The target is an antibiotic biosynthesis monooxygenase from Gammaproteobacteria: MIIVHGIIPIKAAQRDKALDLARVMSEATQTEDGCISYEFYVGLRDPNTLILLQEWENMEALAGHLRTDHMRVFLDELPNVLAGQVMTRRYAVQAEPEPAKETGSPPPIIH

The starting binder is a nanobody, numbered sequentially along its chain: QVQLVESGGGLAKPGGSLRLSCVATGTILDAIAVGWYRQAPGKDRELVAEIFAVIFFRYADSVKGRFTISRDDAKNAVYLQMSDLKSEDTAVYYCNIENYYDDDDDDEVEDYWGQGTRVTVSS

All structures and binding effects described here come from computation rather than measurement.

The first design replaces two residues in the binder's CDR2, F52A and R58K, and is predicted to impair binding severely. Originally, F52 lies against target V4, L62 and R90, and R58 against target T88 and R90. The variant cannot be placed reliably on the target. Losing the large ring is a plausible cause, though the lysine may contribute. The starting nanobody remains the current lead.

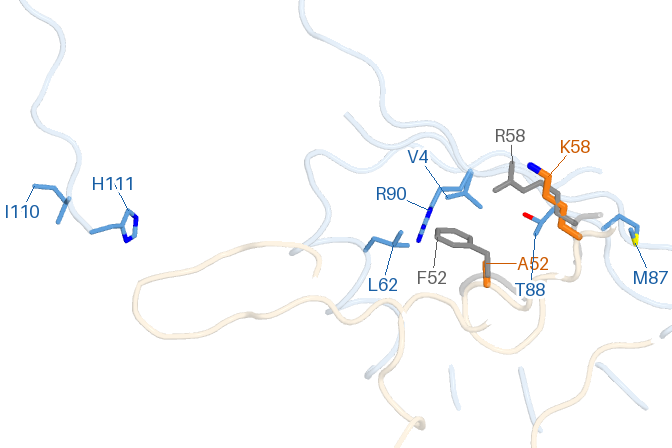
F52A and R58K near target V4, L62, T88 and R90, with old side chains gray, new ones orange and target residues blue. The close-ups each come from a single predicted structure, whose polar contacts are dashed; some don't hold up in repeat predictions, and the text doesn't count them.

Pairing E50Y with F56L is computed to be unfavorable. Tyrosine gives up the glutamate's salt bridge to target R90. Leucine still meets target V86 and T88, but falls short of target V4, G6 and L52, which the phenylalanine reaches. Either loss could matter.

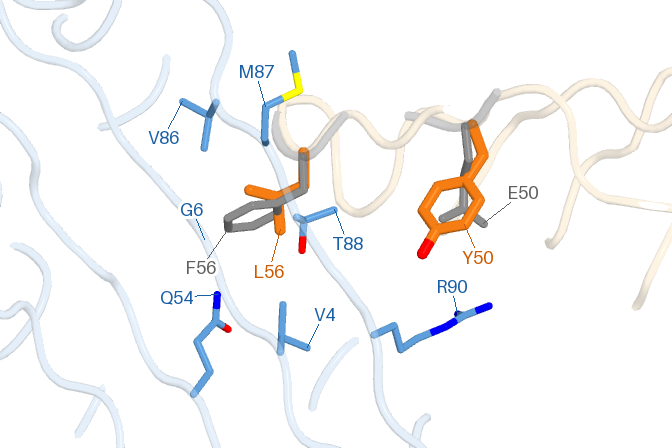
E50Y and F56L beside target V4, G6, V86, T88 and R90.

F57W with R58K is predicted to destabilize the complex. Tryptophan preserves the backbone hydrogen bonds to target V86 and T88 but loses contact with target M87, while lysine only grazes target M87 and T88. A new salt bridge between binder D30 and target R67 apparently fails to compensate.

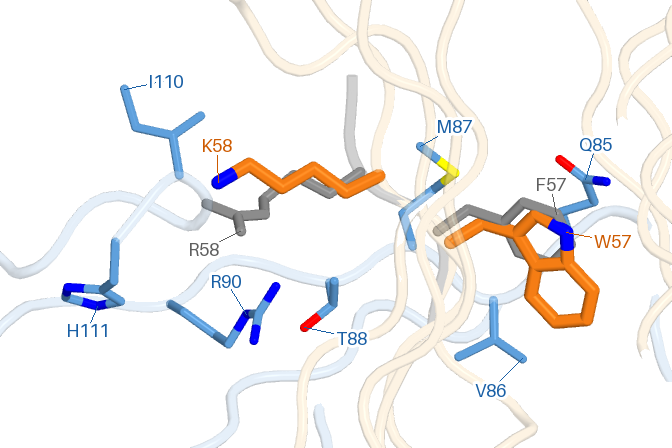
F57W and R58K with target Q85, V86, M87, T88 and R90.

Combining F56M and V109T leaves predicted binding about the same, so the current lead stays. Methionine retains the ring's contacts with target V4 and T88, and threonine sits more loosely than valine against target M59. A long, flexible hydrophobic chain seems an adequate substitute at binder position 56.

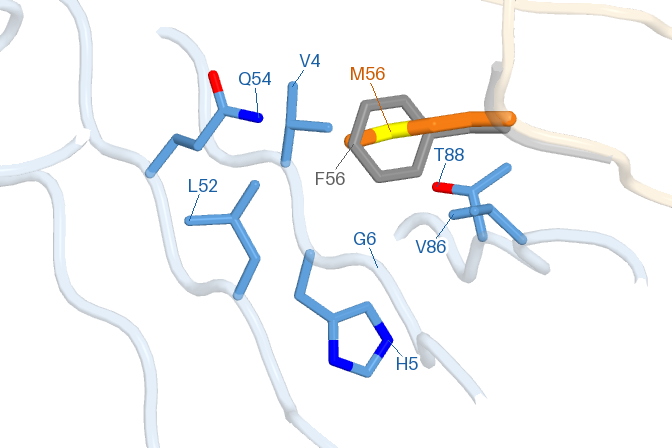
F56M among target V4, G6, L52, V86 and T88.

The design carrying V54P and R58K is computed to be unfavorable. Proline keeps little of the valine's contact with target L75, and lysine again lacks the arginine's close fit against target T88 and R90. Proline may also constrain the loop, but the two effects cannot be separated.

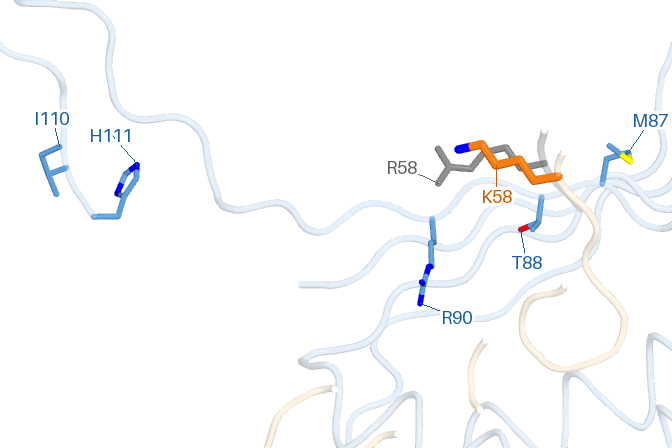
R58K alongside target M87, T88 and R90.

On its own, F57Y is computed to be neutral and is not adopted. Both rings rest on target Q85 and M87, with the same backbone hydrogen bonds to target V86 and T88. The added hydroxyl appears to be accommodated without contributing anything.

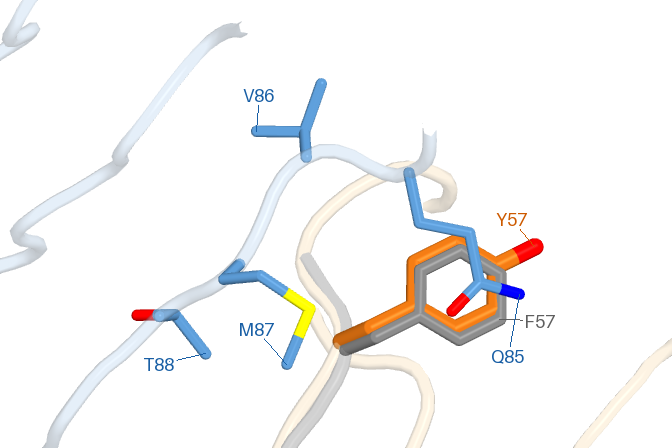
F57Y next to target Q85, V86, M87 and T88.

The single replacement F56I is predicted to destabilize the complex greatly. Phenylalanine spans target V4, G6, L52, V86 and T88, whereas isoleucine yields no dependable bound structure. Since methionine is tolerated, the likely problem is shape: isoleucine is shorter and branches right beside the backbone, so hydrophobicity alone seems insufficient.

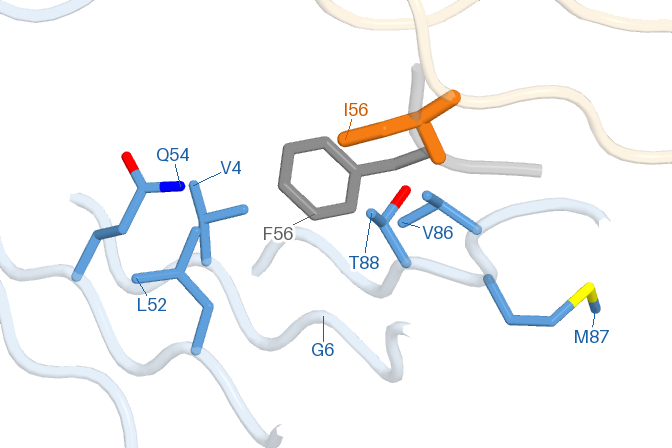
F56I with target V4, G6, L52, V86 and T88.

Making I55V and F56I together is computed to be highly unfavorable. In the current lead, I55 touches target L75 and L78, but the variant's position is too uncertain to assign contacts. Because F56I is so damaging alone, this design says little about valine.

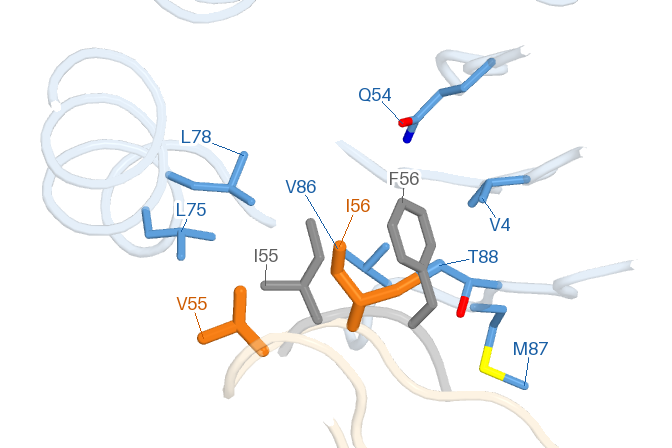
I55V and F56I near target V4, L75, L78, V86 and T88.

F57W combined with Y59K is predicted to impair binding sharply. Both original rings lean on target M87, and no trustworthy arrangement emerges once they are replaced. Disturbing the aromatic cover over that methionine may be responsible, although neither replacement is tested alone.

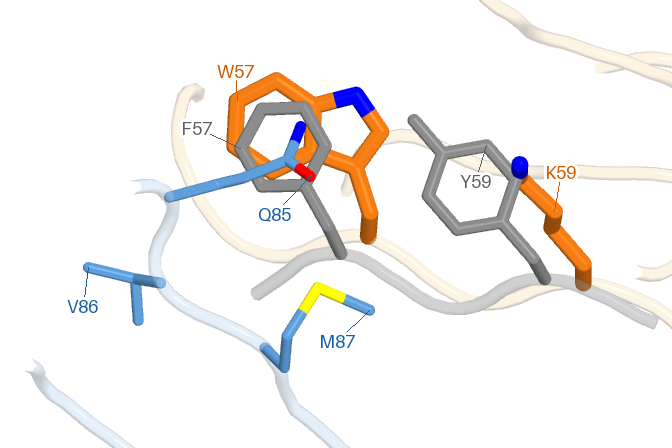
F57W and Y59K beside target Q85, V86 and M87.

F52L together with R58N is predicted to improve binding, and this design becomes the current lead. The nanobody shifts, with residue 52 trading target V4, L62 and R90 for target L66. Asparagine meets target T88 and R89 and removes a positive charge from beside target R90, plausibly relieving repulsion. Binder F56 leaves target G6 and L52 for target L75, while new hydrogen bonds join binder D30 to target R67 and binder F57 to target T88. The credit belongs to the pair.

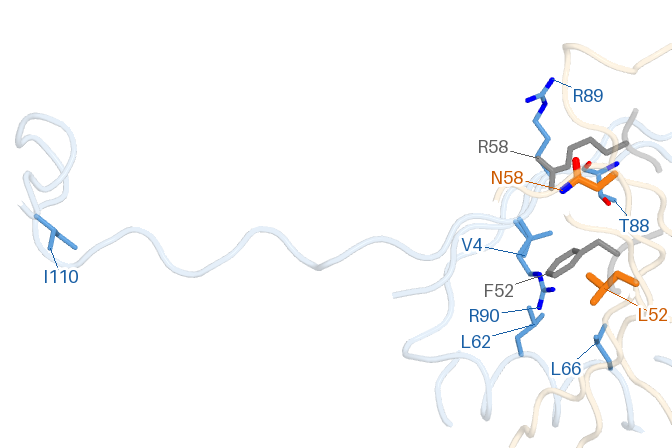
F52L and R58N among target V4, L62, L66, T88, R89 and R90.

In this new background, Y100R in CDR3 is computed to be unfavorable. Tyrosine lies along the target helix at A63, G64 and R67, whereas arginine finds no lasting partner. The hydrogen bond from binder D30 to target R67 also disappears. A flat ring probably suits this surface better than a positive chain approaching another arginine.

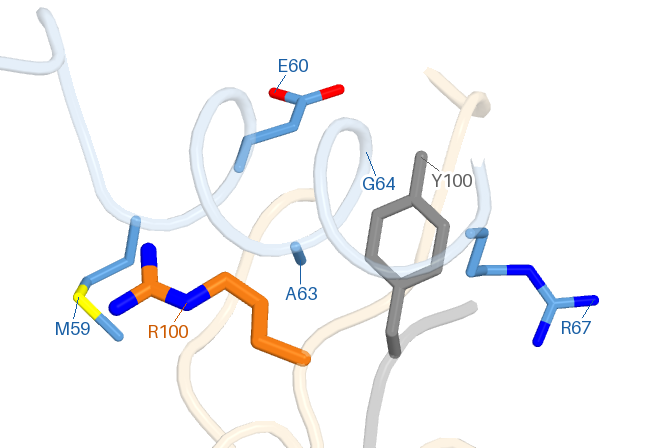
Y100R near target A63, G64 and R67.

The replacement I55L is predicted to stabilize the complex and is carried forward. Isoleucine contacts target L75 in the shifted arrangement, and leucine extends to target P79 as well. Binder F56 gains target M71, while binder N58 and Y59 form hydrogen bonds to target R89. Moving the side-chain branch outward seems to let the whole segment settle more snugly.

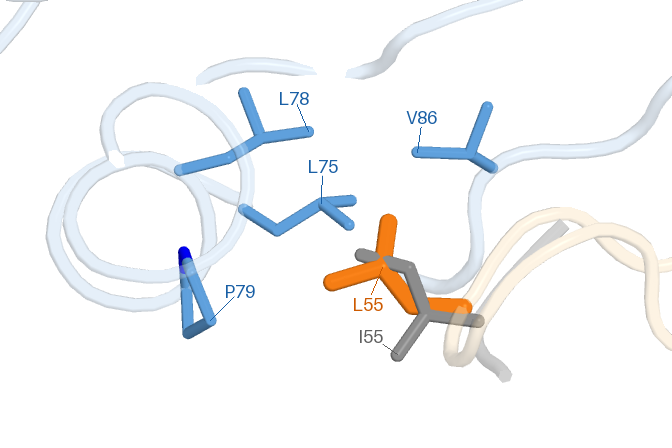
I55L alongside target L75, L78, P79 and V86.

A design with E98M and E108R is computed to be favorable and takes over as the current lead. Residue 98 exchanges a salt bridge with target R90 for hydrophobic contact with target M59. Residue 108 only brushes target E60 before and after, though reversing its charge could help at a distance. Either replacement might supply the gain, but that salt bridge is evidently dispensable.

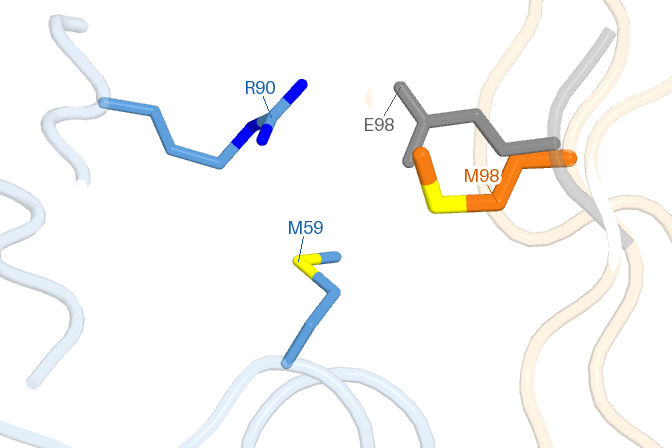
E98M with target M59 and R90.

L55R makes little difference to predicted binding, and leucine is kept. Arginine holds on to target L75 and P79 but loses target L78, while binder A53 picks up target L66. The hydrocarbon portion of arginine probably does much of the leucine's job.

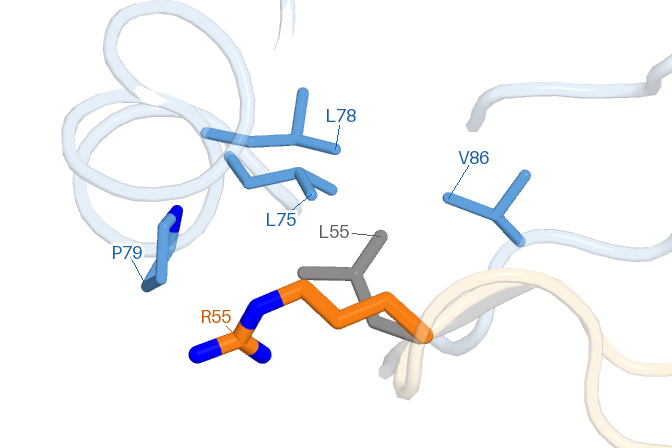
L55R beside target L75, L78 and P79.

Together, F57V and D107L are predicted to impair binding. Valine keeps the phenylalanine's contacts with target Q85, V86 and T88, and residue 107 stays at the fringe of target E60. These direct contacts do not explain the decline, although binder Y59 does lose its backbone hydrogen bond to target R89.

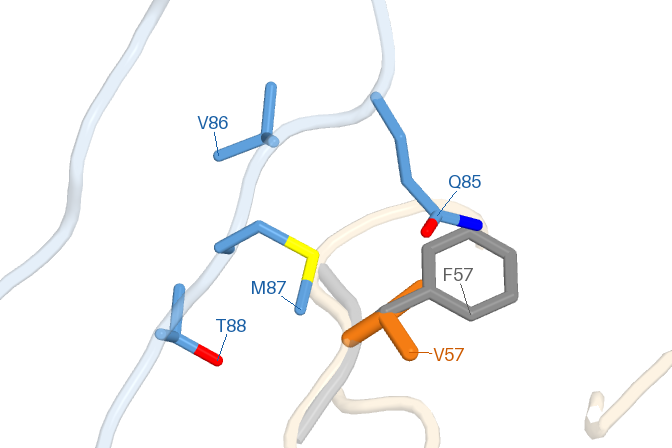
F57V near target Q85, V86, M87 and T88.

Introducing L55P is predicted to destabilize the complex severely. Where leucine covers target L75, L78 and P79, proline reaches only L78. Binder F56 also loses target M71, and binder I32 loses target R67. Proline's short reach and restricted backbone probably disturb the fit along this helical surface.

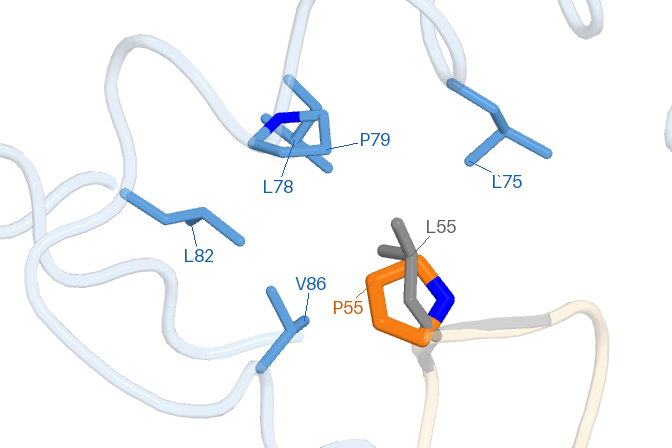
L55P among target L75, L78, P79 and L82.

In CDR1, D30S is computed to be roughly neutral, leaving the current lead in place. Aspartate's backbone hydrogen bond with target R67 gives way to a glancing contact, while binder N58 regains close contact with target R89. The lost bond seems either minor or offset.

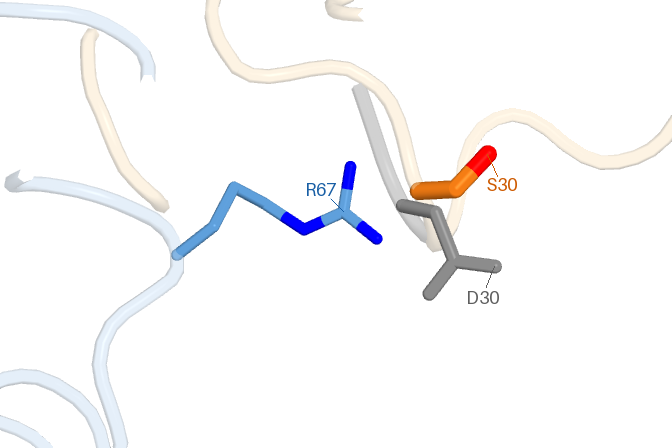
D30S next to target R67.

The combination of E50D and F57L is computed to be unfavorable. Aspartate maintains the salt bridge to target R90, and leucine preserves the ring's contacts while adding target M87, so the local picture offers no clear cause. Elsewhere, binder L55 moves from target P79 to V86, and binder Y59 again loses its hydrogen bond to target R89, suggesting a subtly altered fit.

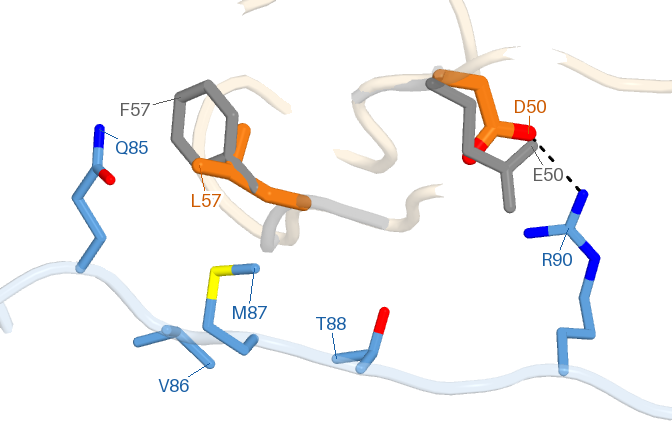
E50D and F57L with target Q85, M87, T88 and R90.

The best design overall carries F52L, I55L, R58N, E98M and E108R, and is predicted to bind far better than the starting nanobody: QVQLVESGGGLAKPGGSLRLSCVATGTILDAIAVGWYRQAPGKDRELVAEILAVLFFNYADSVKGRFTISRDDAKNAVYLQMSDLKSEDTAVYYCNIMNYYDDDDDDRVEDYWGQGTRVTVSS

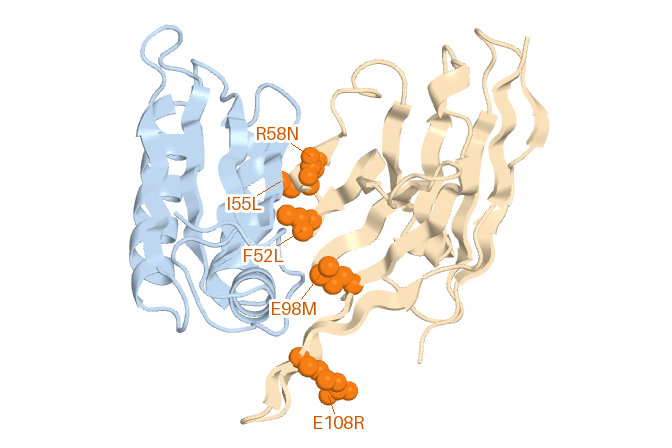
The whole final complex, with the target pale blue, the binder pale orange and side chains that differ from the start as orange spheres.

The predictions favor a binder whose CDR2 pairs its backbone with target V86 and T88 while presenting hydrophobic side chains to the nearby helical surface. Binder position 55 does best with enough reach to meet target L75 and P79, as leucine or arginine has. Position 56 suits phenylalanine, against target M71, L75, V86 and T88, with methionine tolerated in the starting background. Position 57 favors phenylalanine or tyrosine, although the other residues there appear only in paired replacements.

Around this core, the favored binder offers acidic E50 to target R90, neutral, polar N58 to target R89, and aromatic Y59 to target M87. It also has leucine at 52, methionine at 98 against target M59, and tyrosine at 100 along target A63, G64 and R67. The predictions argue most directly against proline at binder position 55, isoleucine at 56 and arginine at 100. More tentatively, because these are never tried alone, they discourage alanine at 52, tryptophan or smaller aliphatic residues at 57, and lysine at 58 or 59.